The target is a DUF3263 domain-containing protein from Williamsia, and the sequence shown may be only one domain of it.

Target sequence: MATSDTSAPVVSAAAVLAFGRRWSAYGGGPAEDIMVEFGWTSDRFFTELLQLLSTHPPGDLPAPVVASMIEVCRRRIWMGQ

Starting nanobody, numbered sequentially along the chain shown: QVQLVETGGGLVQAGGSLRLSCATSGFTSSIYKVGWYRQAPGKERELVASIVLSVFTMYADSVKGRFTISRDNAKNTISLEMNSLKPDDTAVYYCNIRDYSSGEVDNWGQGTQVTVSS

Here is the predicted structure of the unmutated complex.
């Protein structure tokens, strides 16, 4: 349902995870797409995704897939891109 | 305003140790990334160690096992313990933070010189 911010939906953990799942095999996704969808730098996005994967990984992702996504996050955060 | 002040640099012999410290102040929101960078003459600034979300510690391959980054929130300090120093570690060392409220504006201190003699 609508939030107090009528110009955008509430961006949730699900949106961050969906983007991460979509782009994981491709290096995590373009910084431009991340800015358009979330309003975040690449660094901020992958920090948020890393937190989600480390604390509440989705139950439908196999552990090796979660580990691979975490490695993409660490690489992107290190690069700052 | 965010302020970063690096201290602890100096001249040290190869195999020696130094501990760098970075005093931080003026931030208005949660810091999500802290790091130590270094820049040798004629080279680009490079990340050598970072802490992300206060728990994820990462290091450049060239310093793993020799350098340790730590953060003391009570003292608002970020430290870099450097052991087994090599001449290739010679550089100006800078700390950096990123927080959520500033739109991730880069904030740099003045740096501290580390010189490792052979």
């Amino acid at each position: 349902m609508a939030t107090s911010d009528t110009s955008a939906p509430v961006v949730s953990a699900a949106a961050v995870l969906a983007f991460g799942r979509r782009w994981s095999a491709y290096g995590g996704g373009p910084a431009e797409d991340i800015m358009v969808e979330f309003g975040w730098t690449s660094d901020r996005f992958f920090t948020e995704l890393l937190q989600l994967l480390s604390t509440h990984p989705p139950g439908d992702l196999p552990a090796p897939v979660v580990a691979s996504m975490i490695e993409v996050c660490r690489r992107r955060i290190w690069m700052g891109q | 305003q965010v302020q970063l002040v690096e201290t602890g640099g100096g001249l040290v012999q190869a195999g020696g140790s130094l501990r760098l410290s970075c005093a931080t102040s003026g931030f208005t929101s949660s810091i999500y990334k802290v790091g130590w960078y270094r820049q040798a003459p004629g080279k680009e600034r490079e990340l050598v160690a970072s802490i992300v979300l206060s728990v994820f510690t990462m290091y450049a391959d060239s310093v793993k096992g020799r350098f340790t980054i730590s953060r003391d929130n009570a003292k608002n300090t970020i430290s870099l313990e450097m052991n087994s120093l090599k001449p290739d570690d010679t550089a100006v060392y800078y700390c950096n933070i990123r927080d959520y409220s500033s739109g991730e504006v880069d904030n740099w201190g003045q740096g501290t010189q580390v010189t490792v003699s052979s």

Both the structures and the outcomes below are computed: each effect is a structure prediction model's interface score, and no experiment has confirmed any of them.

## Trial 1: Ser50→Asn + Tyr59→Phe

Measured against the starting design, which was the first parent, this double mutant was predicted to be tolerated, scoring about level. Both positions lie in the binder's CDR2, near the target's Trp78. Ser50 had only grazed that ring, while the longer Asn50 packed against it. Residue 59 stayed at the edge of Trp78 as either Tyr or Phe. Elsewhere, the binder's Lys33 lost its packing on the target's Ile77, which may have offset the gain at position 50. The parent was kept.

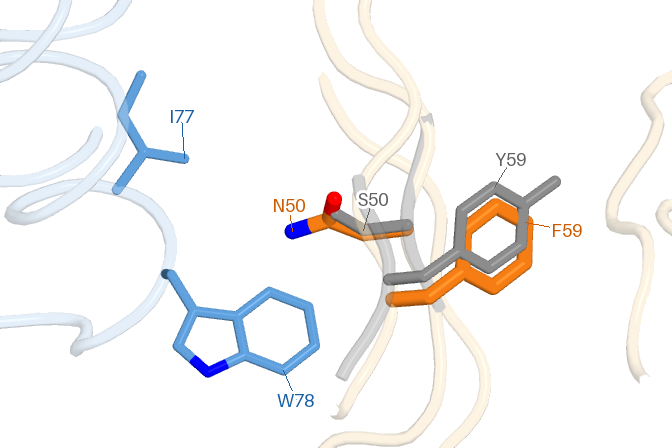
Ser50→Asn and Tyr59→Phe near the target's Ile77 and Trp78, with old side chains in gray, new ones in orange and target residues in blue. Here and below, any dashes link polar atoms that lie close in one sampled model; the description keeps to bonds found in a majority of the models.

## Trial 2: Tyr59→Arg + Tyr100→Arg

By the score, this mutant was neither superior nor inferior to the parent, so the starting design stayed in place. Residue 59 touched Trp78 only lightly before and after. In CDR3, Tyr100 had packed on the target's Arg44. Arg100 still did, and added a salt bridge with the target's Glu48 and an H-bond to its Gln51. The binder's Tyr32, however, lost its H-bond to the target's Asp43. Arg100 also brought a positive charge close to the positive Arg44, a likely cost against the new attraction to Glu48.

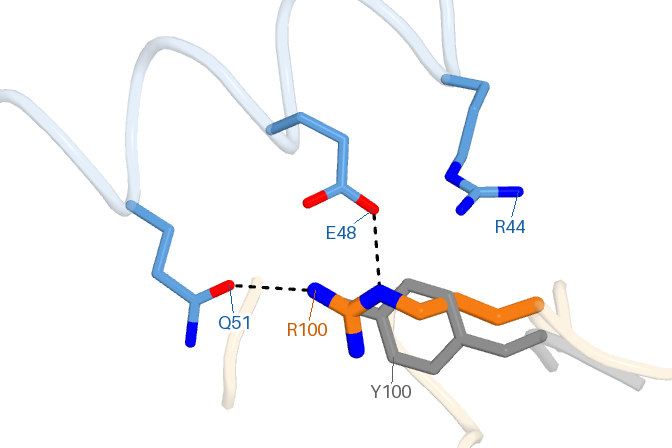
Tyr100→Arg with the target's Arg44, Glu48 and Gln51, the old binder laid onto the new pose.

## Trial 3: Val52→Thr + Leu53→Ile

The model rated this mutant less likely to bind than the parent, and it was not carried forward. In the parent, two neighboring CDR2 side chains lay on the target's helices: Val52 on Thr47 and Ile77, Leu53 on Thr47 and Gln51. The mutant's placement was too uncertain for its contacts to be read. One possible reason is that Thr52 put a polar hydroxyl where Val had offered only hydrocarbon to Ile77. The effect of Ile53 cannot be separated from it here.

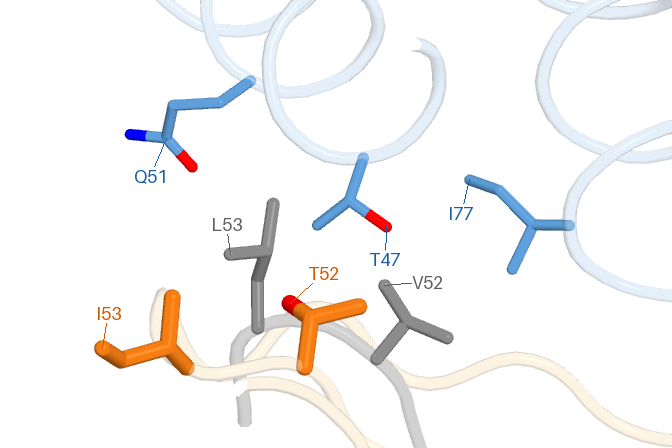
Val52→Thr and Leu53→Ile with the target's Thr47, Gln51 and Ile77.

## Trial 4: Lys33→Pro + Tyr59→Trp

This mutant came out behind the parent in the prediction, and the starting design remained the parent. Lys33, in CDR1, had done three things: its side chain formed a salt bridge with the target's Asp43, made an H-bond to the backbone of Ile77, and packed on Ile77. Pro33 has no charge and no side-chain group for an H-bond, so it could not have replaced the two polar contacts. That probably contributed to the loss. Trp59 arrived in the same step, and the model could not settle on a pose that would show what it did.

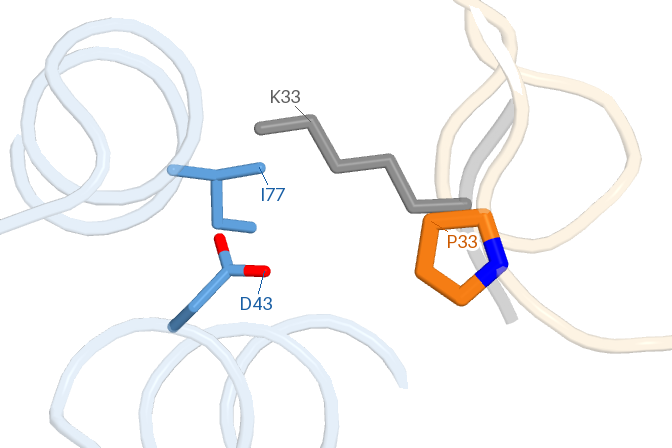
Lys33→Pro with the target's Asp43 and Ile77, the mutant laid onto the parent's pose.

## Trial 5: Lys33→Asp + Ser50→Arg

These replacements were predicted to be damaging, and the parent was unchanged. At position 33 the charge was reversed: where Lys had paired with the target's Asp43, Asp would bring a second negative charge, and repulsion is a reasonable inference. At position 50, a small Ser at the edge of Trp78 became a long, charged Arg. No dependable pose emerged, so the two effects cannot be divided.

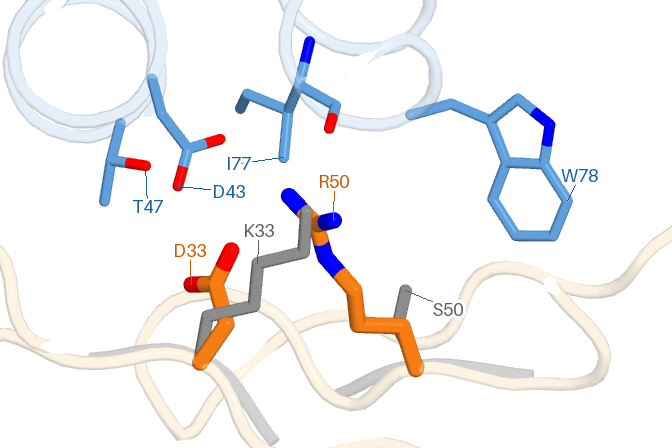
Lys33→Asp and Ser50→Arg with the target's Asp43, Thr47, Ile77 and Trp78, the mutant laid onto the parent's pose.

## Trial 6: Leu53→Pro + Phe56→Leu

The score barely separated this mutant from the parent, which was retained. The contacts changed a good deal, because the whole binder shifted. Leu53 had packed on the target's Thr47 and Gln51, while Pro53 only brushed Gln51. Phe56 had packed on Leu50 and Ser54, while Leu56 packed on Leu50 and Arg74. The binder's Tyr32 lost both its contacts, with Asp43 and Thr47, and Lys33 lost its H-bond to the backbone of Ile77. In exchange, the binder's Ile31 packed on Glu48, and Tyr37 and Leu47 reached the target's Gln81. These gains and losses may roughly have cancelled.

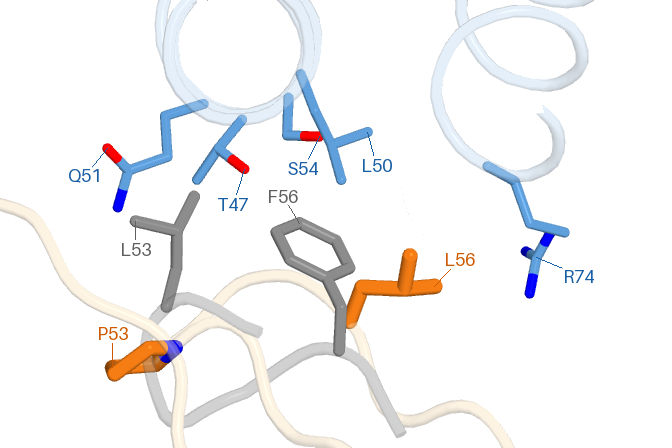
Leu53→Pro and Phe56→Leu with the target's Thr47, Leu50, Gln51, Ser54 and Arg74.

## Trial 7: Lys33→Tyr + Tyr59→Leu

By the model, this mutant was less likely to bind than the parent, so the starting design stood. Tyr33 is large and can form H-bonds, but it lacks the positive charge that Lys33 had used to pair with the target's Asp43. That missing charge is a plausible reason for the drop. Leu59 replaced a ring that had only skimmed Trp78. With no trustworthy pose, its share remains unknown.

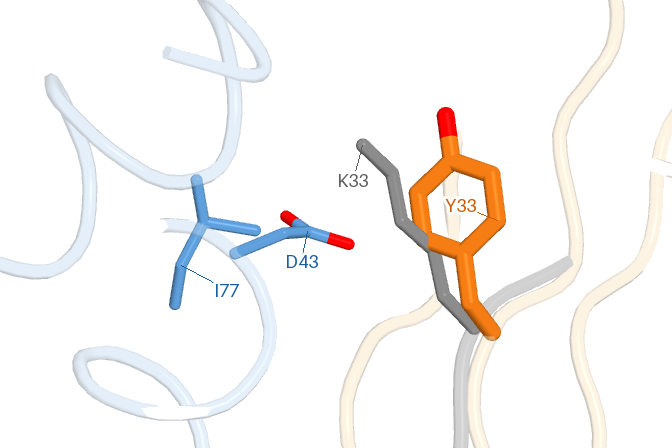
Lys33→Tyr with the target's Asp43 and Ile77, the mutant laid onto the parent's pose.

## Trial 8: Tyr32→Thr + Gly103→Gln

This pair was predicted to be advantageous: the mutant scored above the parent and replaced it. Tyr32, in CDR1, had made an H-bond to the target's Asp43 and packed on Thr47, and Thr32 made no lasting contact at all. Position 103, in CDR3, had none as Gly or as Gln. The gain appeared at the binder's Tyr100, which now made an H-bond to Asp43 and packed on Asp43 and Thr47 as well as Arg44. Perhaps the smaller Thr32 left room for the Tyr100 ring, though the pair was never split.

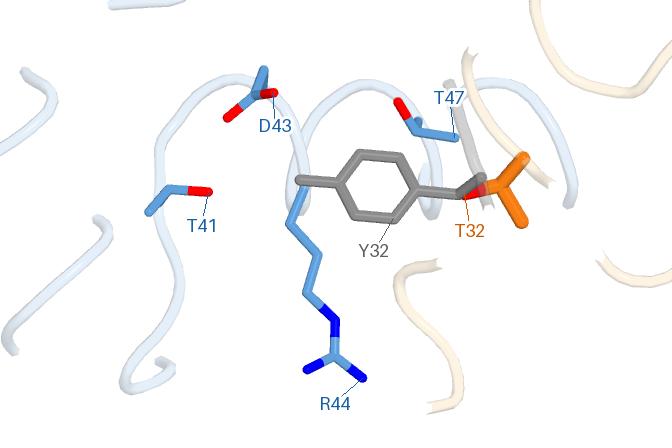
Tyr32→Thr with the target's Thr41, Asp43, Arg44 and Thr47.

## Trial 9: Phe56→Tyr + Tyr59→Arg

Against the new parent, this mutant was inferior by the score and was set aside. Phe56, in CDR2, had packed on the target's Leu50 and Ser54. Tyr56 keeps the ring but adds a hydroxyl, which may suit the greasy Leu50 less well. Arg59 had been part of a mutant that scored level in Trial 2, but with a different partner and parent, so it cannot be cleared of blame. The new contacts could not be read with any confidence.

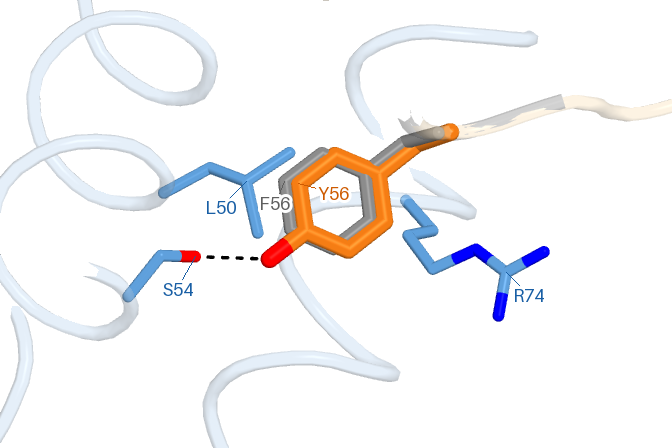
Phe56→Tyr with the target's Leu50, Ser54 and Arg74.

## Trial 10: Lys33→Ile + Met58→Gln

The mutant scored far below the parent, which was kept. Ile33 could still offer a greasy surface to the target's Ile77, but not a charge to Asp43. Met58, in CDR2, had packed on Arg74, Ile77 and Trp78, and Gln58 is more polar. Losing the charge at position 33 is a likely part of the problem. How much Gln58 added cannot be told, since the model offered no firm pose.

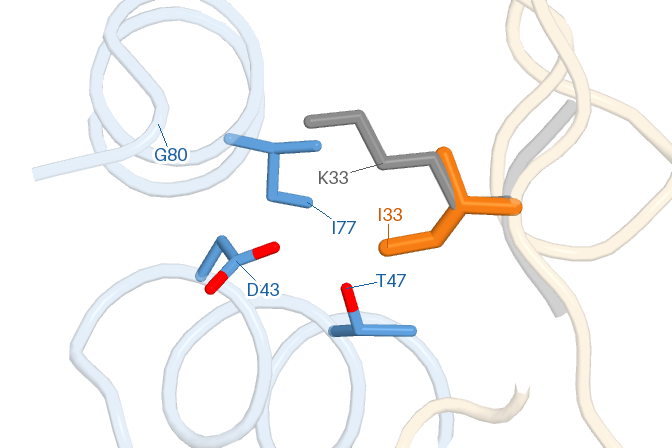
Lys33→Ile with the target's Asp43, Thr47, Ile77 and Gly80, the mutant laid onto the parent's pose.

## Trial 11: Leu53→Ile + Tyr59→Ile

This combination was predicted to be severely damaging, and the parent did not change. In this parent, Leu53 packed on the target's Thr47, Leu50 and Gln51. Ile is just as greasy as Leu but branches closer to the backbone, so a poorer fit of shape is one possible cause. Tyr59, which had hardly met Trp78, also lost its ring. The predicted placement was too unsure to show which replacement mattered more.

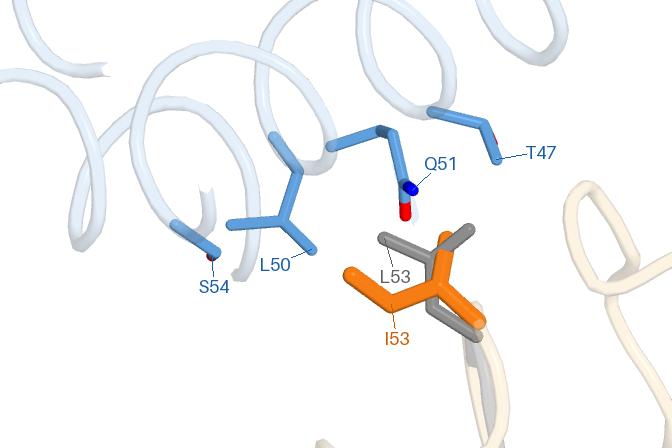
Leu53→Ile with the target's Thr47, Leu50, Gln51 and Ser54.

## Trial 12: Leu53→Glu + Tyr59→Phe

In the prediction this mutant came out far behind the parent, which was retained. Glu53 placed a negative charge where Leu53 had packed on Thr47, Leu50 and Gln51. A charge is a poor partner for the target's Leu50, which probably hurt. Phe59 had appeared in a level-scoring mutant in Trial 1, on an earlier parent, which makes it a less obvious culprit but does not rule it out. The contacts themselves could not be resolved.

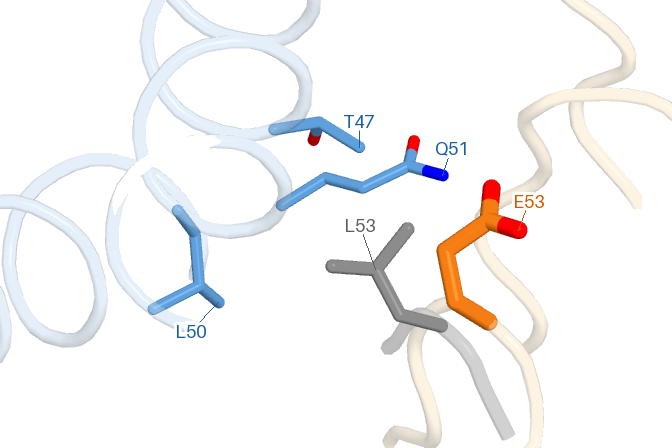
Leu53→Glu with the target's Thr47, Leu50 and Gln51.

## Trial 13: Ser50→Arg + Leu53→Tyr

The model judged this mutant much less likely to bind, and the parent held its place. Ser50 packed on the target's Trp78 in this parent, and Arg50 is far bulkier and charged. Tyr53 is also larger than the Leu that had packed on Thr47, Leu50 and Gln51. Excess bulk is a fair guess at the cause, but without a reliable pose neither replacement can be singled out.

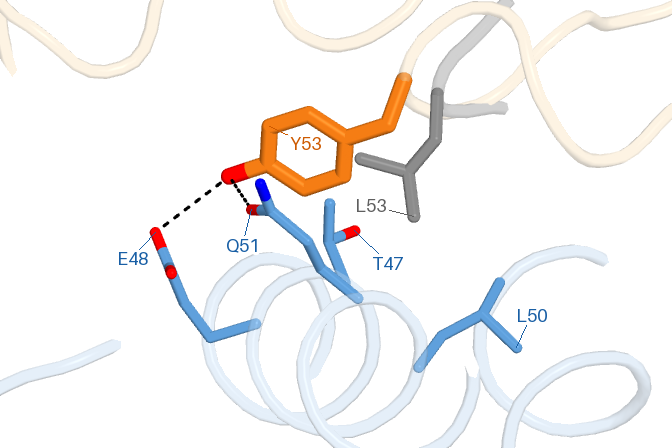
Leu53→Tyr with the target's Thr47, Glu48, Leu50 and Gln51.

## Trial 14: Ile31→Lys + Tyr100→Phe

This mutant was superior to the parent by a large margin in the score, and became the new parent. Ile31, in CDR1, had made no steady contact, while Lys31 packed on the target's Glu48 and formed a salt bridge with it. Phe100 kept Tyr100's packing on Asp43, Arg44 and Thr47. It lost the H-bond to Asp43, but its backbone gained one to Arg44. The binder's Lys33 and Arg98 now packed on Asp43, and its Glu104 made an H-bond to Thr41. The new pairing of opposite charges at Glu48 likely helped, though the share due to Phe100 is unknown.

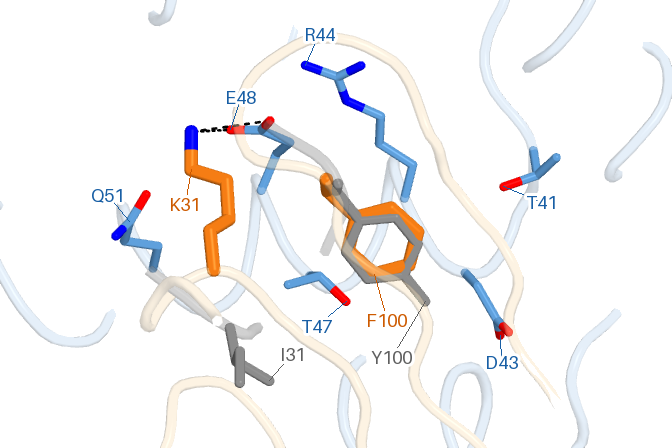
Ile31→Lys and Tyr100→Phe with the target's Thr41, Asp43, Arg44, Thr47, Glu48 and Gln51.

## Trial 15: Arg98→Lys + Ser102→Gly

The mutant scored above the parent and took its place. Both positions are in CDR3, and both kept their contacts. Lys98, like Arg98, packed on the target's Asp43 and formed a salt bridge with it. Gly102, like Ser102, made a backbone H-bond to Arg44. The listed contacts therefore do not explain the improvement. They show only that either positive side chain could serve at position 98.

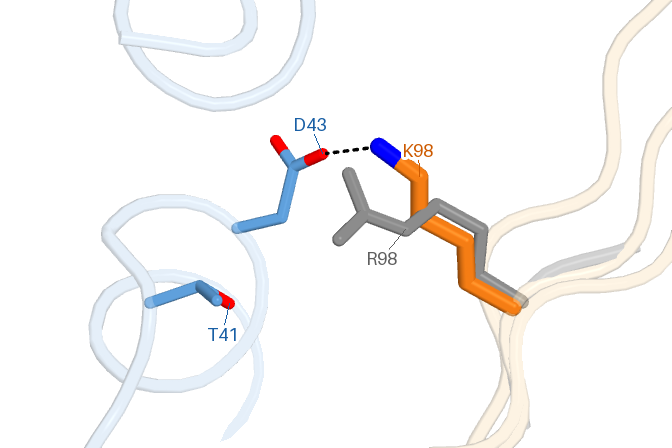
Arg98→Lys with the target's Thr41 and Asp43.

## Trial 16: Leu53→Ile + Gly102→Ala

This mutant was inferior to the parent by the score, and was not adopted. Here the pose could be read. Ile53 still packed on the target's Leu50 and Gln51 but no longer on Thr47. Ala102 lost the backbone H-bond to Arg44 and merely grazed that residue. The binder's Phe56 gained packing on Arg74, apparently too little to compensate. The lost contacts are a sensible explanation, shared between the two replacements.

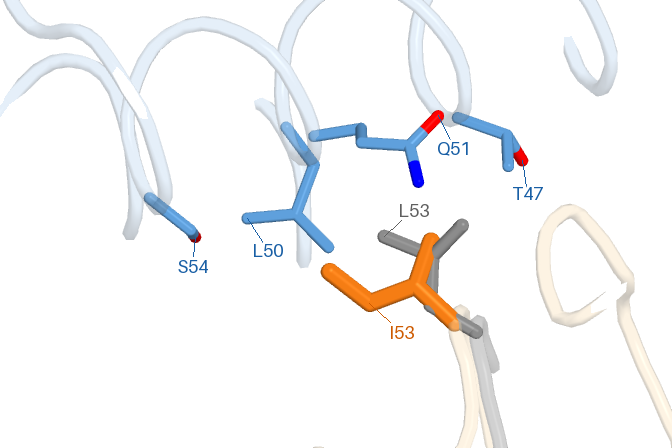
Leu53→Ile with the target's Thr47, Leu50, Gln51 and Ser54.

## Trial 17: Lys31→Ser + Phe100→Tyr

The prediction put this mutant far below the parent, which was kept. Ser31 gave up the salt bridge with the target's Glu48 and only lightly touched Thr47 and Gln51. Tyr100 packed on Asp43, Arg44 and Thr47 just as Phe100 had, but the backbone H-bond to Arg44 was gone. The binder's Lys33 also lost its packing on Asp43. The missing charge at position 31 probably weighed heavily, although position 100 changed in the same step.

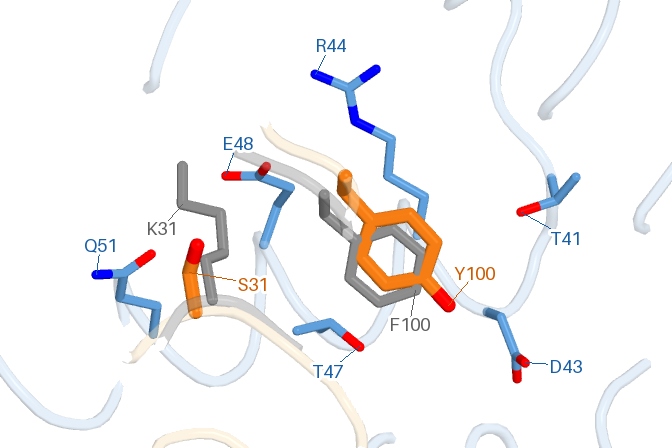
Lys31→Ser and Phe100→Tyr with the target's Thr41, Asp43, Arg44, Thr47, Glu48 and Gln51.

## The final design

The best design overall was the mutant from Trial 15, predicted to be far superior to the starting nanobody. It carries Ile31→Lys + Tyr32→Thr + Arg98→Lys + Tyr100→Phe + Ser102→Gly + Gly103→Gln.

Final sequence: QVQLVETGGGLVQAGGSLRLSCATSGFTSSKTKVGWYRQAPGKERELVASIVLSVFTMYADSVKGRFTISRDNAKNTISLEMNSLKPDDTAVYYCNIKDFSGQEVDNWGQGTQVTVSS

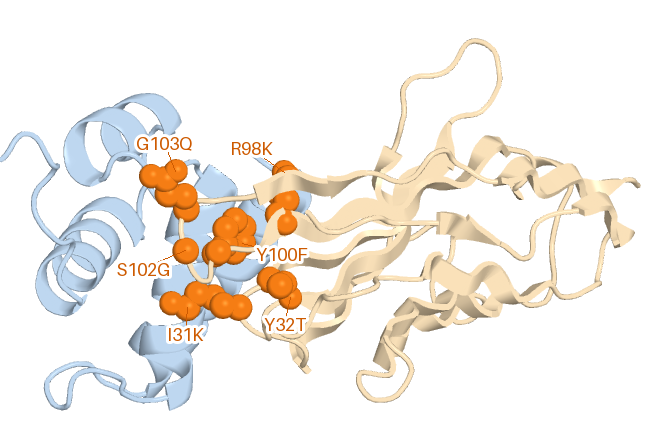
The whole final complex, with the target in pale blue, the binder in pale orange and the side chains that differ from the start as orange spheres.

## What this target wants from a binder

The predictions favor positive side chains facing the target's acidic residues. Lys33 reached Asp43 and the backbone of Ile77, and every mutant that replaced it, with Pro, Asp, Tyr or Ile, scored lower, though always alongside a second replacement. Position 98 worked with Arg or Lys, both pairing with Asp43. Lys31 paired with Glu48, but it was only ever gained or lost together with a change at position 100.

In CDR2, the predictions favor greasy side chains of the right shape. Leu53 is the best supported: mutants with Ile, Glu or Tyr there all fell behind, and the one with Pro held level only as the pose shifted. Phe56 on Leu50, and Met58 on Arg74 and Trp78, look worth keeping, on thinner evidence. Position 50 seems to want a small side chain beside Trp78: Asn was tolerated, while both mutants with Arg scored lower. Position 59 touched little and gave no clear lesson.

In CDR3, an aromatic residue at 100 packed well on Asp43, Arg44 and Thr47, and Gly102 offered a backbone H-bond to Arg44 that was lost with Ala.

The things to avoid are a negative or uncharged residue at 33, a charge at 53, and bulk at 50. Because replacements came in pairs, each of these remains a predicted tendency, best tested one change at a time.